# Minibinder replacements against a putative exported protein from Gammaproteobacteria

The binder covered an extended surface of its target, a putative exported protein from Gammaproteobacteria: two strand edges flanking a hydrophobic groove, and a neighbouring helix with its surrounding loops. A strand of the 64-residue minibinder paired with both edges, while its two helices lay around the target helix.

Target sequence: MITGFKMVWSFDAMTSAYMLDGEDMSPDNAQATLQKVAASVLENMKYEHYFTYFYDGDTPIKYKVVESGTLSRDRAKLVLQFELPLSKPKPVTRDSLRLLIFEPSYYVDMAWKSSSDVVLSPDLARQCKVDVIAPNPTPEQMSYAMSLPADADPDNALGQLFTQTVKLYCAGLPTTP

Starting binder: MSDDELEIRAAIGPDSSEFFPPTPLSDEEFVATLARIKAEYGEEFDRGRAIFARIFLGEDPDDR

Computed backbone of the complex, before any changes:
Amino acid sequence: MITGFKMVWSFDAMTSAYMLDGEDMSPDNAQATLQKVAASVLENMKYEHYFTYFYDGDTPIKYKVVESGTLSRDRAKLVLQFELPLSKPKPVTRDSLRLLIFEPSYYVDMAWKSSSDVVLSPDLARQCKVDVIAPNPTPEQMSYAMSLPADADPDNALGQLFTQTVKLYCAGLPTTP
Amino acid sequence: MSDDELEIRAAIGPDSSEFFPPTPLSDEEFVATLARIKAEYGEEFDRGRAIFARIFLGEDPDDR
């Protein structure tokens, strides 16, 4: 059973600068500022599905609301950590589970560097493997996407064309034909 | 924490390795690095920040 995600999101130096622009990072206030920014990001992301799209085939899997998270510094990057629990525990399947993380306007790039960036619990790792599948849009799909306004509907299949997909493969279970 | 969780380590934003120092930064060096980025990009920084803030922080572009 899958119960949720432990998110560890590293913001590059540019996006970290955006997050903290105009904020008080003096030594006495830095931790309070980071806590405030983390709360603001999580509150806003709540209305955007936490930029996380988890499917069983074509069926969206629902989340609970994130209760809290932390923002910390790793060198020149900020790291946001939060737990995103599923509404209900999700049974694993042979190969129909897929996860995408993307921002629907495509302004902010979100990516995994490799399959090692997705870590399965020990129980899941005994029966499942993860593959990070690179996007491969056609020239026609690329041209269409570039013609859309920045506020295009995030539920369009378009986001999936330009975003990596994590697929979960679990042994001993029937596939959807 | 959980035995049935997936840990997801995502990288957000463009590759910024040119700004990524090879050694640990002090808090002062970190703040200075962010200020250097803002100064280097000038008006482009302000435009990008406005879009980012709308997306991640829910800020109205008119609330500068």

All structures and outcomes here were computed, not measured. Each trial was compared with the reference, the best design up to that point. Replacements were always in the binder, and the contact partners named always belong to the target.

## 1. D4M+E7T+T23G

Binder Asp4 touched target Met1 and Thr3 near the like-charged Asp123, Glu7 formed a salt bridge with Lys6, and Thr23 grazed Arg75. The predicted effect on binding was strongly favorable, and this design became the reference.

The strand apparently slid by two residues. Met4 rested against Phe5 and Leu120, Thr7 touched Val8, and the Gly23 backbone hydrogen-bonded to Arg75. Exchanging a repelled charge for hydrophobic packing plausibly helped, although no replacement was tested alone.

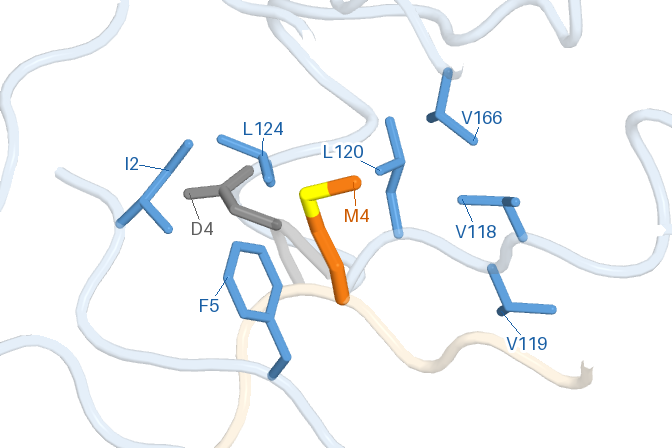
D4M near target Phe5 and Leu120, with the old binder laid onto the new pose (old side chain gray, new orange, target residues blue). These views use one predicted model apiece and draw its polar contacts as dashes; the text follows the consensus of the predictions, so the two can differ.

## 2. S2H+I12K+K38H

Binder Ser2 contacted target Lys6 and Glu83, Ile12 touched Thr15, Tyr18 and Val108, and Lys38 paired with Asp21. The mutant was predicted to be affinity-enhancing and became the reference, carrying all six replacements forward.

His2 added packing against Phe5, Lys12 lay against Met14 and Tyr107, and His38 hydrogen-bonded to Asp21. New backbone hydrogen bonds from binder positions 12 and 13 to Asp12 may have secured the loop.

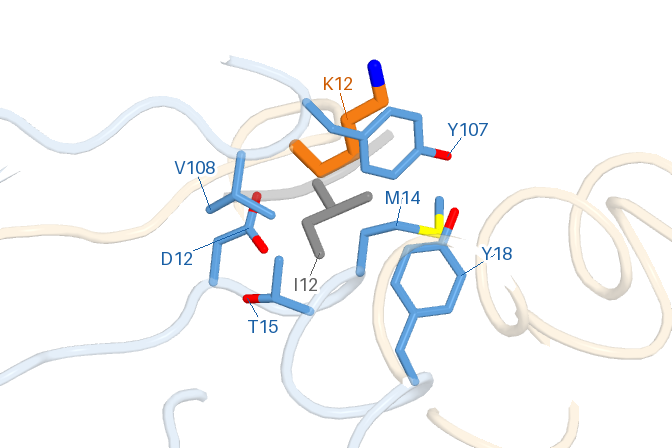
I12K among target Asp12, Met14, Tyr18 and Tyr107.

## 3. H2I+F19Y+G48D

Binder His2 hydrogen-bonded to target Glu83, Phe19 touched Ala13, and Gly48 skimmed Tyr18 and Tyr107. The binder bearing these replacements greatly underperformed the reference in the prediction.

The pose moved: Ile2 reached Phe5 and Leu120, Tyr19 lacked a stable partner, and Asp48 hydrogen-bonded to Tyr107. Isoleucine may have competed for the site held by binder Met4, pulling the strand out of register.

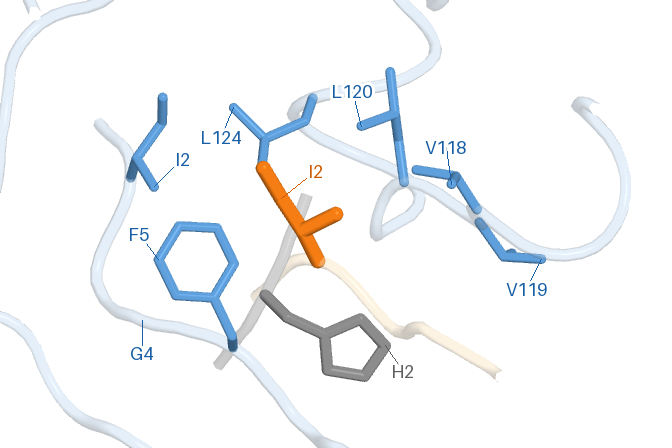
H2I near target Phe5 and Leu120, with the old binder laid onto the new pose.

## 4. F19Y+F20E+G48D

Binder Phe19 and Phe20 touched target Ala13 and Ala76, respectively, while Gly48 lay near Tyr107. The computed effect was unfavorable.

Tyr19 made only glancing contacts, and Asp48 hydrogen-bonded to Tyr107. Glu20 gained a salt bridge with Lys77 but approached Asp12, so repulsion and lost aromatic packing may have outweighed the new bonds.

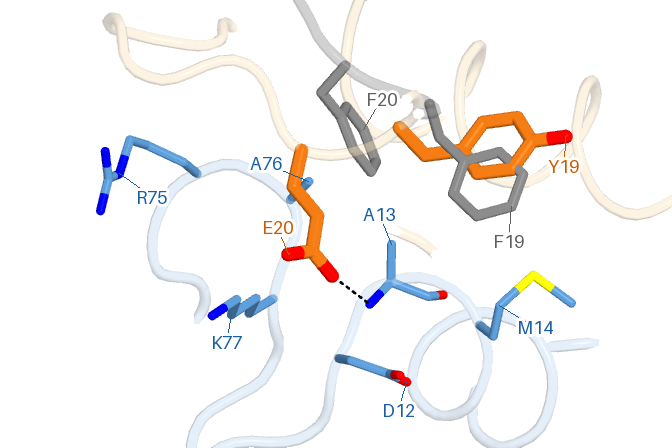
F20E+F19Y near target Asp12, Ala13, Ala76 and Lys77.

## 5. E5V+F30L+I51V

Binder Glu5 touched target Lys6 and Val8, Phe30 spanned Arg73, Ala76 and Leu78, and Ile51 met Tyr107. The prediction classed this mutant as strongly affinity-reducing.

Val5 lost Val8, Leu30 retained only Arg73, and Val51 still reached Tyr107. The smaller side chains at positions 5 and 30 probably left gaps.

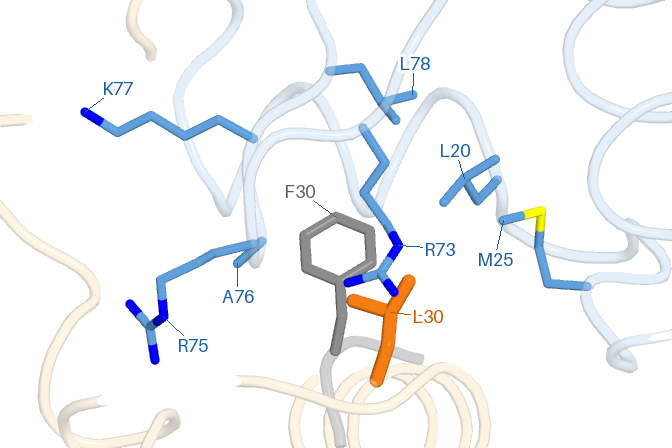
F30L beside target Arg73, Ala76 and Leu78.

## 6. I8V+K12T+I55V

Binder Ile8 sat among target Trp9, Ile101, Met110, Ala111 and Trp112. Lys12 touched Met14 and Tyr107, and Ile55 touched Phe51, Glu103 and Tyr107. The modelled binder performed about like the reference, which was retained.

Val8 lost only Ala111, while Val55 lost Phe51 and Tyr107. Thr12 gained hydrogen bonds to Thr15 and packing against Tyr18 and Val108, perhaps compensating.

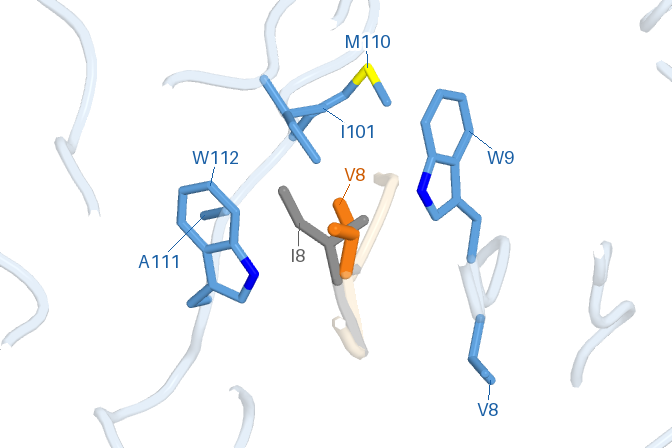
I8V among target Trp9, Ile101 and Trp112.

## 7. A10N+A11Y+P21Y

Binder Ala10 and Ala11 paired with the target backbone on opposite sides of the groove, and Pro21 hydrogen-bonded to Arg75. The predicted effect was strongly unfavorable.

In a shifted pose, Asn10 left Phe11 for Met14 and Tyr107, Tyr11 paired with Tyr107 instead of Asp109, and Tyr21 touched Ala76. The larger strand residues probably did not fit where the alanines had.

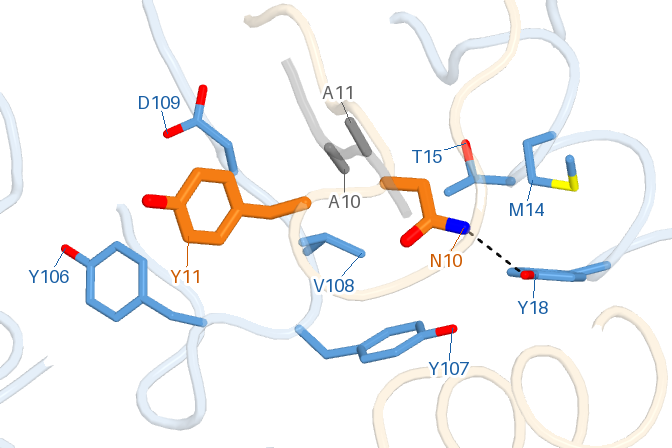
A10N+A11Y near target Met14, Tyr107 and Asp109, with the old binder laid onto the new pose.

## 8. H2I+K12F+G48D

Binder His2 hydrogen-bonded to target Glu83, the Lys12 backbone bonded to Asp12, and Gly48 grazed Tyr18. This mutant was computed to be strongly affinity-reducing.

Phe12 touched only Tyr106, and Asp48 met Tyr18. Binder Ile2 again reached Leu120 as the pose moved, supporting the idea that it displaced the strand.

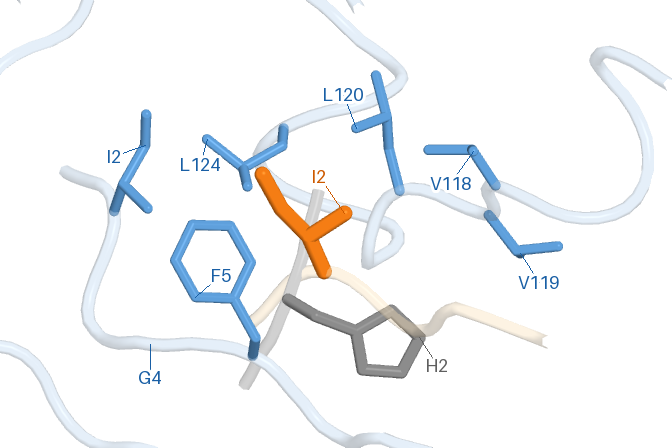
H2I near target Phe5 and Leu120, with the old binder laid onto the new pose.

## 9. R9K+F30V+F52P

Binder Arg9 contacted target Ala111 and Lys113, and Phe30 covered Arg73, Ala76 and Leu78. Phe52 nestled among Phe11, Thr15, Tyr18, Met19 and Val108. The resulting binder fell far below the reference in the prediction.

Lys9 and Val30 scarcely reached the target, and Pro52 kept only Thr15 and Val108. Lost packing probably mattered, and proline, lacking an amide hydrogen, may also have strained its helix.

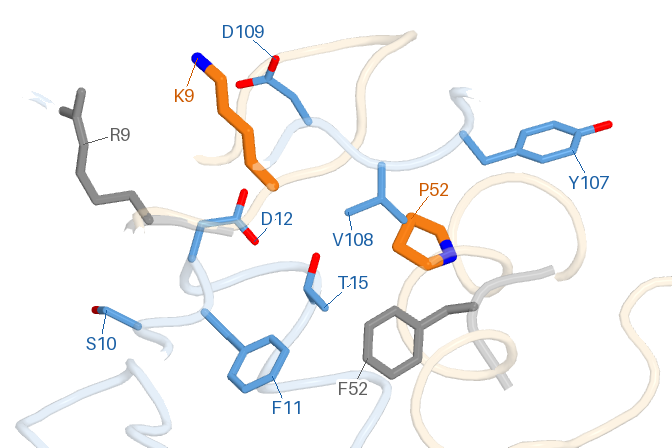
F52P+R9K near target Phe11, Thr15 and Asp109.

## 10. M4E+I8L+F56R

Binder Met4 and Ile8 occupied the groove at target Phe5 and Trp9, while Phe56 touched Phe11, Phe51, Glu103 and Val108. The computed effect was strongly unfavorable.

No reliable pose emerged, so new contacts could not be assigned. Placing charges at two largely hydrophobic sites was a plausible cause.

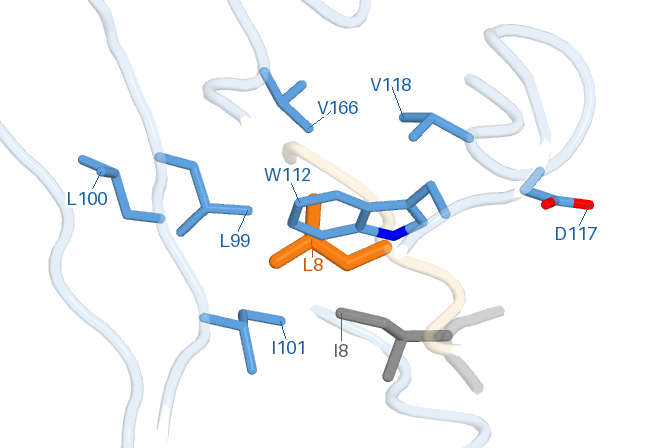
I8L near target Leu99, Ile101 and Trp112, with the variant laid onto the earlier design's pose.

## 11. I8A+D27I+F45V

Binder Ile8 filled the pocket at target Trp9, Asp27 paired with Arg73, and Phe45 covered Met14, Ala17, Tyr18 and Asp21. The mutant was predicted to be strongly affinity-reducing.

Ala8 kept only backbone pairing with Ser10, Ile27 lost the salt bridge, and Val45 lost Met14 and Ala17. Any of these losses could have contributed.

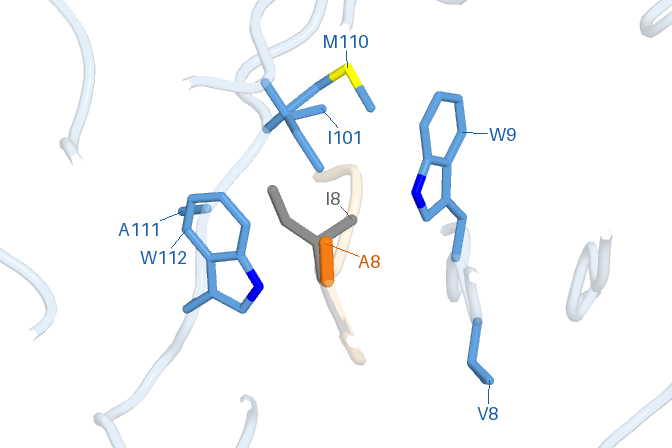
I8A among target Trp9, Met110 and Trp112.

## 12. D3A+E5A+F19R

Binder Asp3 hydrogen-bonded to target Thr3, Glu5 lay against Lys6 and Val8, and Phe19 touched Ala13. This binder was predicted to trail the reference by a wide margin.

Ala3 and Ala5 paired with Val119 and Asp117, two residues along from before, while Arg19 found no lasting contact. The original side chains may have helped fix the register.

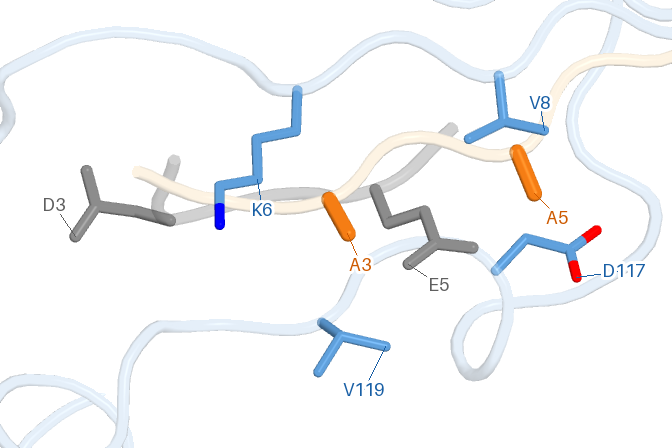
D3A+E5A near target Lys6, Asp117 and Val119, with the old binder laid onto the new pose.

## 13. I8L+S26D+L34Y

Binder Ile8 occupied the pocket at target Trp9, Ser26 brushed Arg73, and Leu34 touched Ser16, Ala17 and Leu20. The modelled effect was strongly unfavorable.

All three new residues kept the same partners, and changes elsewhere were small. The contacts did not explain so large a drop.

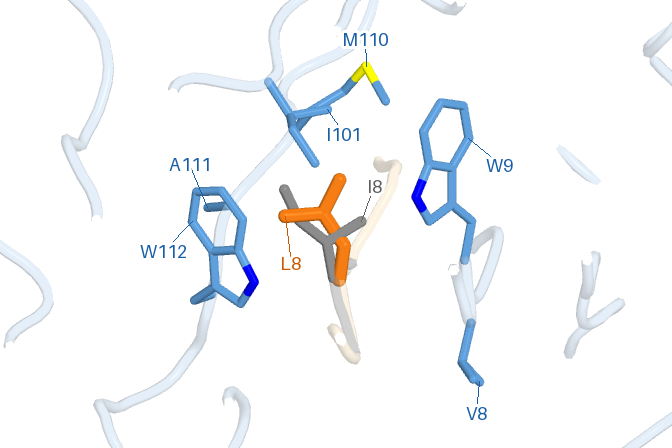
I8L among target Trp9, Ile101 and Trp112.

## 14. P14D+V31F+F52R

Binder Pro14 skimmed target Asp12 and Met14, Val31 touched Met25, and Phe52 filled the pocket by Met19. The prediction classed the mutant as strongly affinity-reducing.

Asp14 had no consistent partner, and Phe31 added Leu20. Arg52 hydrogen-bonded to Thr15 but lost Phe11, Met19 and Val108, suggesting that a charge suited this nonpolar pocket poorly.

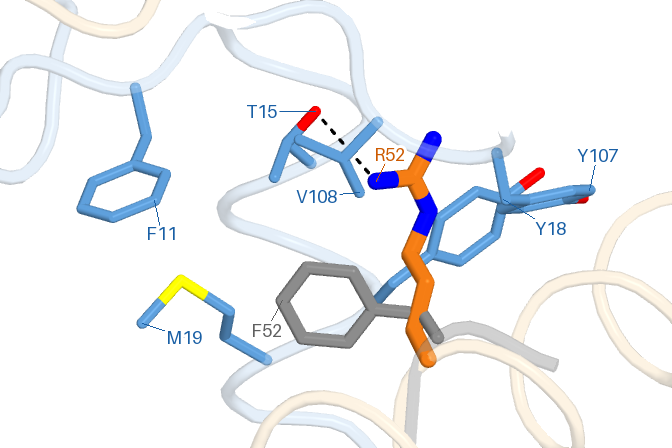
F52R among target Phe11, Thr15 and Met19.

## 15. R9E+F20A+Y41Q

Binder Arg9 leaned on target Lys113, Phe20 on Ala76, and Tyr41 on Met14. The binder bearing these replacements was predicted to underperform the reference.

Glu9 formed salt bridges with Lys77 and Lys113, Ala20 lost contact, and Gln41 retained Met14. Charge pairs carry a desolvation cost and may not have repaid the lost packing.

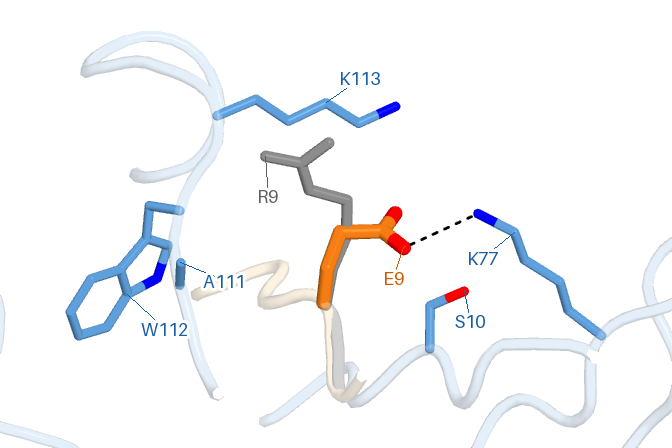
R9E near target Lys77 and Lys113.

## 16. H38R+F45M+F52W

Binder His38 hydrogen-bonded to target Asp21, Phe45 covered the helix around Ala17, and Phe52 sat by Met19. The computed effect was strongly unfavorable.

Arg38 formed a salt bridge with Asp21, and binder Met45 lost Met14. Trp52 gave up Phe11, Thr15 and Val108 and reached Val41, perhaps because its ring was too large for the pocket.

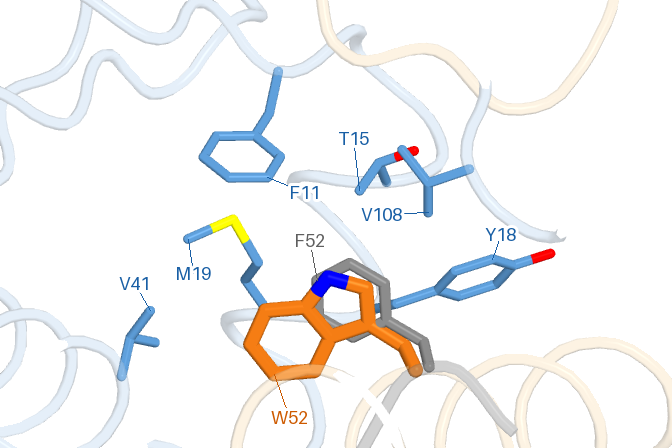
F52W among target Phe11, Met19, Val41 and Val108.

## What this target wants from a binder

The best design came from trial 2 and carried S2H+D4M+E7T+I12K+T23G+K38H. Its interface was modelled confidently and predicted to be far better than the starting one.

Final binder: MHDMELTIRAAKGPDSSEFFPPGPLSDEEFVATLARIHAEYGEEFDRGRAIFARIFLGEDPDDR

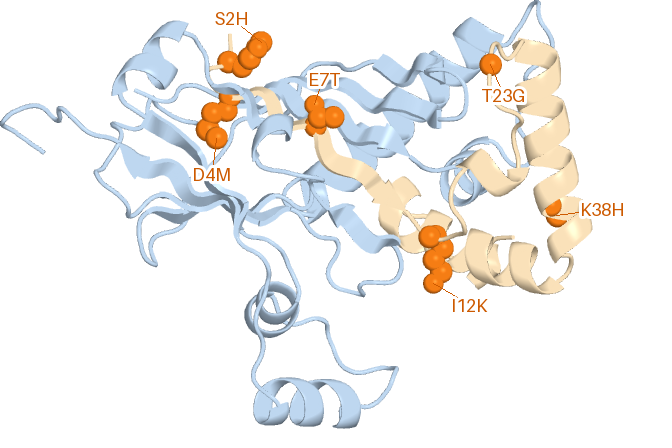
The final complex, with the target pale blue, the binder pale orange and side chains differing from the start as orange spheres.

Because replacements came in groups, preferences at single positions remain inferences. The predictions favored a binder strand paired along both edges, with hydrophobic Met4, Leu6 and Ile8 in the groove, small residues at 10 and 11, and polar ones at 2, 3 and 5. Valine at 8 and threonine at 12 were tolerated in combination. Beyond the strand, they favored phenylalanine at binder positions 20, 30, 45, 52 and 56, with Asp27 facing target Arg73 and His38 facing target Asp21.

The predictions disfavored designs that slid the strand from this register, cut hydrophobic anchors down sharply, put charges in nonpolar pockets or enlarged position 52. Added salt bridges did not rescue designs that lost packing.